Designing a minibinder against a bS18 acetyltransferase

An arginine on a surface loop was the landmark of this site, with acidic side chains of the starting binder gathered around it. It belonged to our target, the [ribosomal protein bS18]-alanine N-acetyltransferase of Celerinatantimonas, and the binder was a helical protein of 93 residues. Every structure and outcome here reflects how a structure prediction model saw the interface, and none was measured in a laboratory.

Target sequence: MPYMVKPLLESRVGEILAIEQSVQCHPWSARLFEQSFSSRSVNLAIEDCHGDIAGYLFSQVIVDEAELLNISIAKNHQRHGLASQLLTHWIKYLNDQSVTRCLLEVRQSNEAAIALYQKFGFTLDGIRKGYYPCPHGREDACLMTFLLEQTE

Starting binder: EDDFERFFRFNARVFDSLLDSLEDQRRGGGDFSDDFLDFFRAFARHFGDDGDSLLRLAVSISNSDVLSDDLLRDFADAYRSFQRDYRRYLMRQ

Predicted starting complex, target first:
């Protein structure tokens, strides 16, 4: 039953495409995943005890700011706190790397994700009008920010 | 790959190289080459609003004696804006 968080290897992208398609209303394309591994990327996987990917997180660090780009949990692993585990490991790693701020954008309608981020200390920082497509037009993004503790 | 994908992928590498150079400059001090800045200026002209912002920042950096944290942050913001446009393009593929 223990899950393990570890760096997500680019070779594992094929495995996460099916998860992305099944859990996201607007899934990333294969090309977007392929282009999301760079020297600035901080990408994590959470694996079950068999080494199968149960969830993943994509982010990047530019200067001293990290941006959360995608977080997904496979349907059959949901409601086991895995998104929280990914975020906890992500924030700890960033703090060790002297990152000072975490940024994210989330659909205004995604109340569950916003509530999760608020529990981690993210606060609403602004609105990006019409950022996300939806079936009948466009939807606003909430911009959220979390300040990491300044440590030496 | 179509012309937009080639444009975005090429420009992403340019942005990464420039950001690496700015971060190295901040840590160690030193001048950017005129060729690098000229290349960046040419690239930025194809970028609409984001290119205009990056062009202004590149000009400010090339004329500045000091690379400030505020200027580096402004460039990082413009780079994130470019990457958001690139991700939207990739989502349509």
């Amino acid at each position: 039953m223990p899950y393990m968080v570890k760096p997500l290897l680019e070779s594992r992208v094929g495995e996460i495409l099916a998860i992305e398609q099944s859990v996201q209303c607007h899934p990333w394309s294969a090309r977007l995943f392929e282009q999301s591994f760079s020297s600035r990327s901080v990408n994590l996987a959470i694996e079950d005890c068999h080494g199968d990917i149960a969830g993943y997180l994509f982010s990047q660090v530019i200067v001293d700011e990290a941006e959360l780009l995608n977080i997904s949990i496979a349907k059959n692993h949901q409601r086991h706190g895995l998104a929280s585990q990914l975020l906890t490991h992500w924030i700890k790693y960033l703090n060790d790397q002297s990152v000072t701020r975490c940024l994210l954008e989330v659909r205004q309608s995604n109340e569950a994700a916003i509530a999760l981020y608020q529990k981690f200390g993210f606060t609403l920082d602004g609105i990006r009008k019409g950022y996300y497509p939806c079936p009948h037009g466009r939807e606003d993004a909430c911009l959220m920010t979390f300040l990491l503790e300044q440590t030496e | 790959e179509d012309d937009f994908e080639r444009f975005f992928r090429f420009n992403a590498r340019v942005f990464d190289s420039l950001l690496d150079s700015l971060e190295d400059q901040r840590r160690g001090g030193g001048d950017f080459s005129d060729d690098f800045l000229d290349f960046f200026r040419a690239f930025a002209r194809h970028f609409g609003d984001d290119g205009d912002s990056l062009l202004r920042l590149a000009v400010s950096i090339s004329n500045s004696d000091v690379l400030s944290d505020d200027l580096l942050r402004d460039f990082a913001d413009a780079y994130r804006s470019f990457q958001r446009d690139y991700r939207r393009y990739l989502m349509r593929q």

That arginine was the target's R40. Helix 1 of the binder met it with D16, L19, D20 and E23, and reached the target's R31 with E5. Helix 4 made the remaining contacts, running from the target's I62 and V63, past the acidic E65, E67 and E105, to W28 and L32. All mutations were in the binder, each set made on the best design so far and compared with it.

1. Q83L, in helix 4, was predicted to be beneficial. The glutamine had hydrogen-bonded to the target's Q60, whereas the leucine only brushed Q60 and I62. The binder's R87 also came to rest against the target's L69, and its R88 no longer sat near the like-charged R138. The hydrogen bond was evidently dispensable, perhaps because a nonpolar side chain costs less to shield from water beside I62. This became the best design so far.

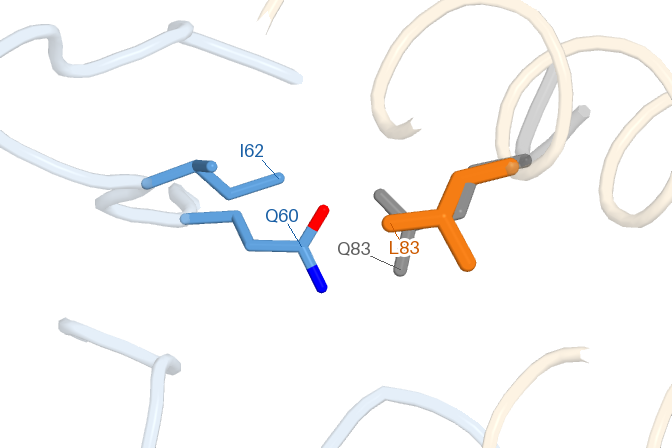
Q83L beside the target's Q60 and I62, with the old side chain in gray, the new one in orange and target residues in blue. Dashes in these pictures mark polar contacts in a single prediction; the text counts only contacts that most of the models share.

2. D20Y+R73E+R88T was predicted to be neutral, and we left it behind. The tyrosine merely grazed the target's R40, where D20 had formed a salt bridge, but the binder's E23 picked up a bridge to that arginine. Reversing the charge at 73 exchanged one unfavorable neighborhood, the target's R101, for another, D64 and E65. T88 gave up the contact with the target's Y131. Gains and losses may have canceled, or these contacts may have mattered little.

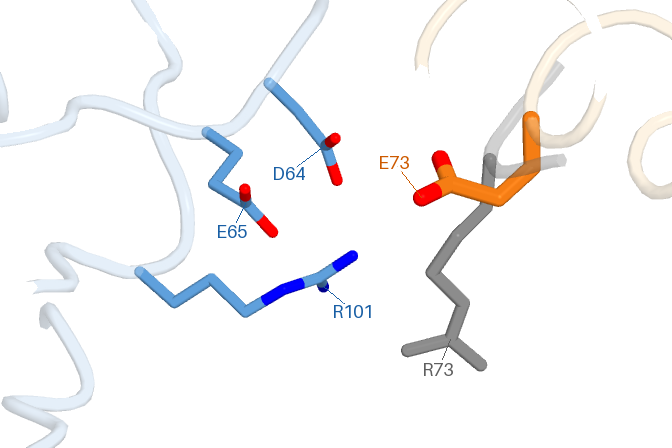
R73E with the target's D64, E65 and R101.

3. With F10R+D31E+F47I, predicted affinity fell. These positions, in helix 1, a loop and helix 2, had no lasting contact with the target before or after. Elsewhere the binder's E23 and R73 even gained salt bridges, to the target's R40 and E65, so the contacts did not explain the decline. Replacing two phenylalanines, one with a charged residue, may have disturbed the binder's own packing.

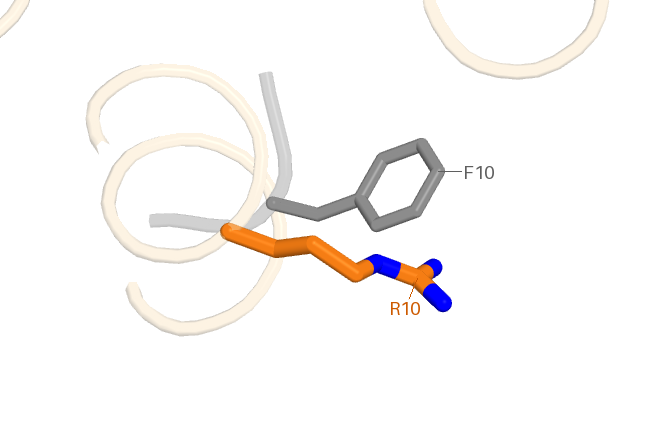
F10R, with no target residue near enough to be drawn.

4. L19F, in helix 1, made a poorer predicted binder. Leucine had lain against the target's R40, and phenylalanine kept that contact while reaching V63 as well. The binder's R73 again bridged to the target's E65. More contact was therefore no guarantee of a better design, and I suspect the rigid ring fitted this spot less comfortably than the branched leucine.

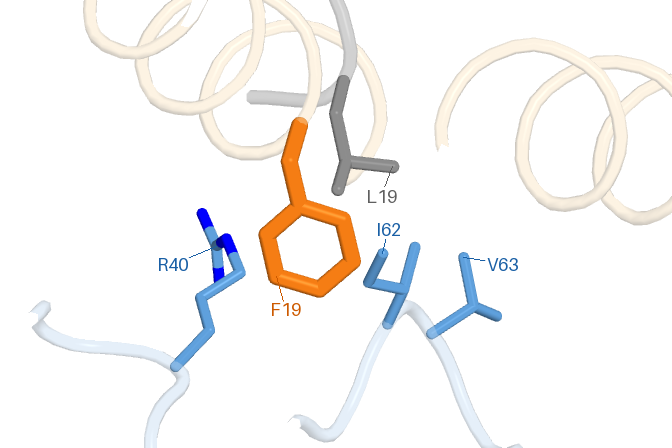
L19F among the target's R40, I62 and V63.

5. E5I+E23F+L90V left predicted affinity about unchanged and was not adopted. I5 replaced a salt bridge to the target's R31 with nonpolar contact. F23 lay against the target's R40, I62 and V63, where the glutamate had only skimmed V63. The shorter V90 kept the target's L32 and added R31, but lost Q35 and a backbone hydrogen bond with S29. An arginine offers a hydrocarbon stem as well as a charge, which may be why greasier partners were tolerated in this combination.

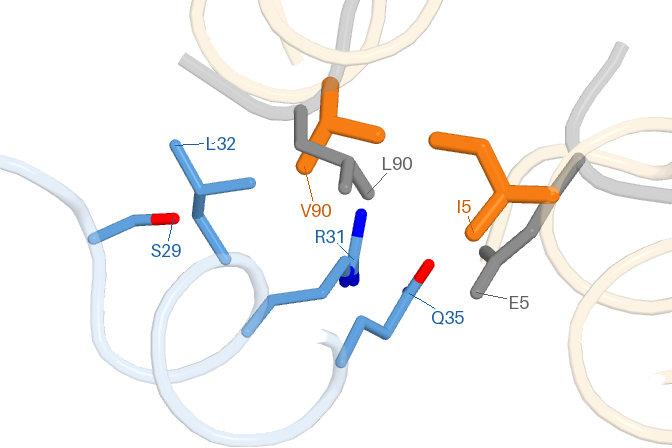
L90V and E5I with the target's S29, R31, L32 and Q35.

6. D2E ranked far lower, although it added just one methylene group near the binder's N-terminus. Neither the aspartate nor the glutamate held on to the target. Along helix 1, R9 gained contact with the target's Q35, and D16 a backbone hydrogen bond with R40. Nothing in these contacts accounted for so large a drop, which is a reason for caution in interpreting the other outcomes.

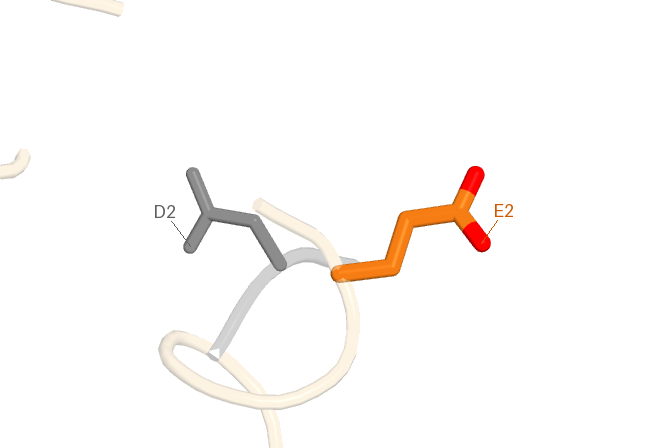
D2E, with no target residue within drawing range.

7. L19Q+R73D+Y86S was predicted to be strongly deleterious. The model could no longer place the binder reliably, so we had only the old contacts to reason from. L19 had leaned on the target's R40, and Y86 had hydrogen-bonded to Q35, which a short serine might not reach. R73 had been near the target's R101, but an aspartate there would probably face the acidic D64 and E65. Any of the three could have contributed.

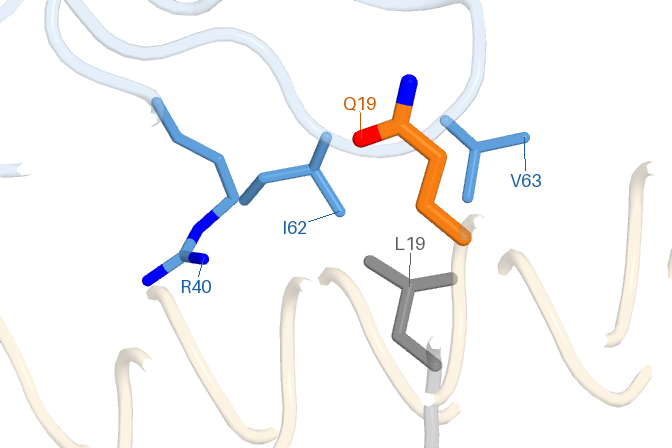
L19Q with the target's R40, I62 and V63.

8. Predicted affinity fell sharply with E5K+L19R+R73Q. Again no dependable binding mode emerged. E5 had paired with the target's R31 and L19 had touched R40, so both replacements would put a positive charge beside a target arginine. Repulsion was a plausible cause, although the glutamine at 73, which removed a charge near the target's R101, could not be judged separately.

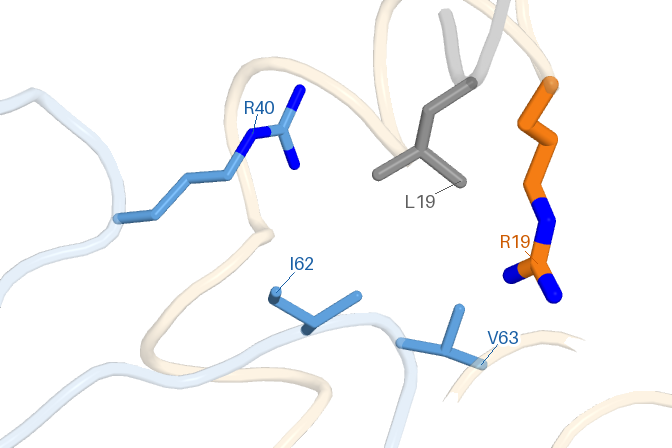
L19R laid onto the earlier design's pose, with the target's R40, I62 and V63.

9. E5A+V59L+V66R ranked lower. Alanine lost the salt bridge to the target's R31 and, unlike the isoleucine of design 5, offered no contact in its place. Positions 59, in helix 3, and 66, in a loop, stayed clear of the target. Leaving R31 unattended may have hurt, as may changes within the binder. The bridge from the binder's R73 to the target's E65 appeared once more, and once more came without an improvement.

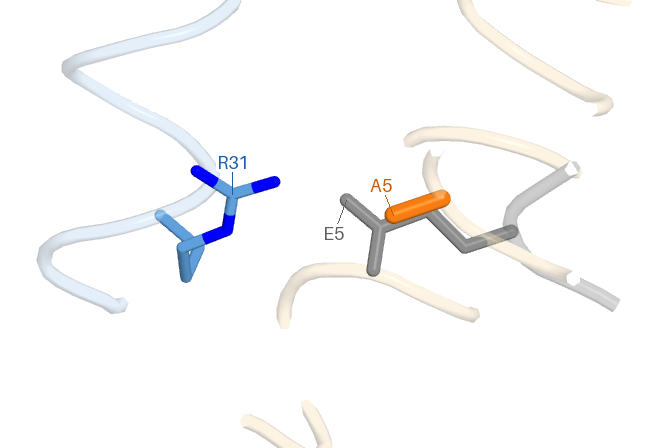
E5A next to the target's R31.

10. E5D+R84Y+R87Y was a much poorer predicted binder, with no trustworthy pose. In helix 4, R84 had formed salt bridges with the target's E67 and E105 and rested against Y131. R87 had also bridged to E67 while lying along L32 and L69. Tyrosines could supply bulk but no positive charge for that acidic patch, which seemed the likeliest explanation. The shorter acid at 5 might also have struggled to reach the target's R31.

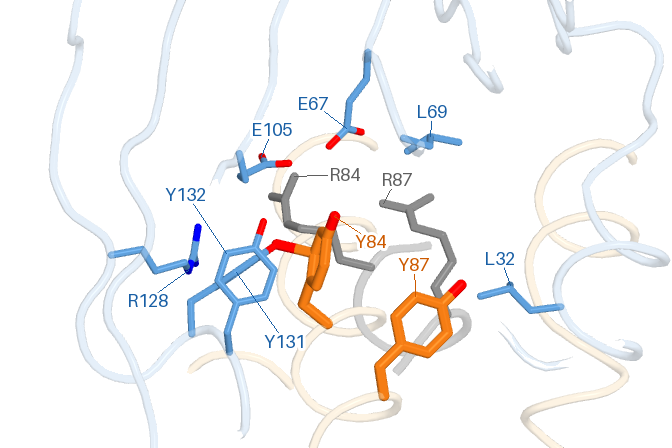
R84Y and R87Y with the target's L32, E67, L69, E105, R128, Y131 and Y132.

11. E5R+A76G+R88Q also ranked far lower, and its position on the target was uncertain. R5 would bring a like charge to the target's R31, as the lysine in design 8 would have. A76 had lightly touched the target's I62 and V63, and glycine both removes that methyl group and tends to loosen a helix. R88 had lain against the target's Y131, but design 2 had lost that contact with no net penalty, so I leaned toward the first two explanations.

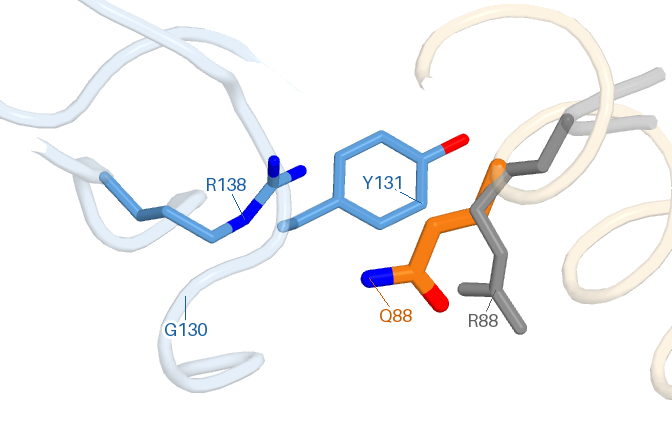
R88Q near the target's G130, Y131 and R138.

12. For L83S+Y86H+L90S, predicted affinity fell steeply. The model found no convincing arrangement of the complex. Previously L83 had sat lightly by the target's Q60 and I62, Y86 had hydrogen-bonded to Q35, and L90 had covered L32 and Q35, with a backbone hydrogen bond to S29. Two serines in place of leucines removed much of the nonpolar surface on this face of helix 4. That probably mattered, although the histidine's share remained unknown.

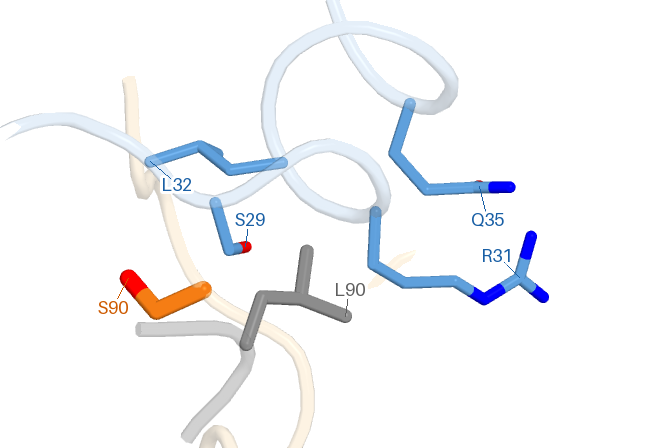
L90S laid onto the earlier design's pose, with the target's S29, R31, L32 and Q35.

13. D20S+F82Y+M91Q was a better predicted binder. Methionine had nestled against the target's P27, W28 and L32. Glutamine kept the contact with W28 and hydrogen-bonded to the backbone of P27 and S29, a good chemical match for a loop with exposed peptide groups. S20 held the target's R40 by a hydrogen bond instead of a salt bridge, while the binder's E23 gained a bridge to it. Y82 made no persistent target contact. The binder's R88 found the backbone of the target's Y131, though it also neared R138 again. Q91 was an attractive explanation, but it was never tested alone. All three mutations went forward in the new best design so far.

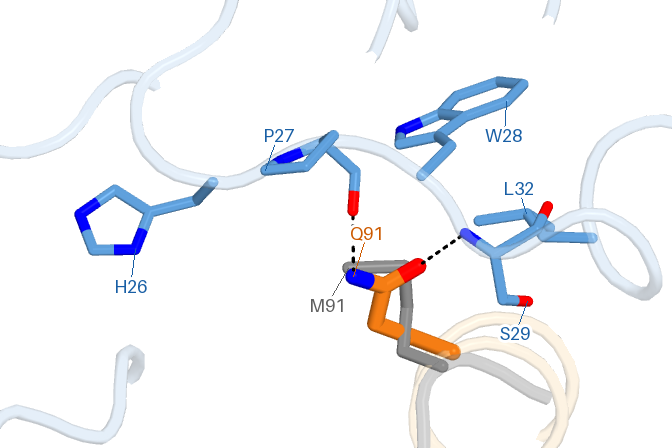
M91Q with the target's H26, P27, W28, S29 and L32.

14. S81D was predicted to be deleterious. Neither side chain at this helix 4 position engaged the target, and no contacts changed elsewhere, so the interface offered no explanation. Aspartate is poorly suited to the middle of a helix, and it also added negative charge to a helix that faced an acidic patch. Either might have played a part.

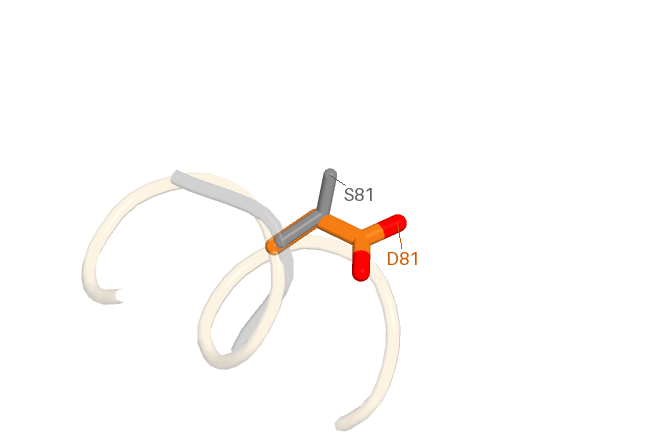
S81D, with no target residue close enough to show.

15. With F32V+V59E+D69R, predicted affinity rose. In helix 4, D69 had made no regular contact, but the longer, positive R69 formed a salt bridge with the target's D64. The binder's positions 32 and 59 remained off the interface. Its A76 settled against the target's I62, while R87 lost a hydrogen bond to Q60 and R88 lost its bond to the Y131 backbone. The new salt bridge was the most direct explanation, though the other two mutations could have acted through the fold. We kept all three.

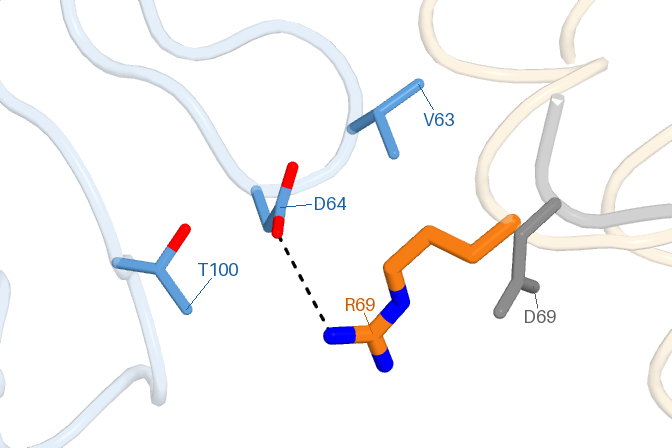
D69R with the target's V63, D64 and T100.

Design 15 was the best overall, carrying D20S+F32V+V59E+D69R+F82Y+Q83L+M91Q. It ranked far higher than the starting binder, and its interface was predicted with confidence.

Final binder: EDDFERFFRFNARVFDSLLSSLEDQRRGGGDVSDDFLDFFRAFARHFGDDGDSLLRLAESISNSDVLSRDLLRDFADAYRSYLRDYRRYLQRQ

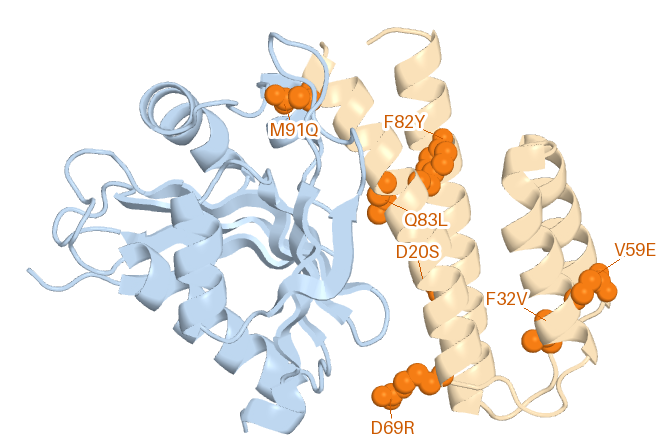
The final complex, with the target in pale blue, the binder in pale orange and side chains that differ from the start as orange spheres.

So what did this target want? The predictions favored a helix 4 lined with arginines: R69 and R73 for the target's D64, R80 for E65, R84 for E67 and E105, and R87 for E67. They favored nonpolar contact alongside these, with the binder's L72, A76 and Y79 over the target's I62 and V63, leucine rather than glutamine at 83, and L90 against L32. A glutamine at 91 suited the backbone around the target's W28. On helix 1, the preferred arrangement offered E5 to the target's R31, and D16, S20 and E23 to R40, with leucine rather than phenylalanine at 19.

The predictions disfavored designs that put positive charge at binder positions 5 or 19, replaced the arginines at 84 and 87, put glycine at 76, or shrank 83 and 90 to serine, although each of those lessons came from combined mutations. They also disfavored D2E and S81D, so a position that did not touch the target was not necessarily free to change.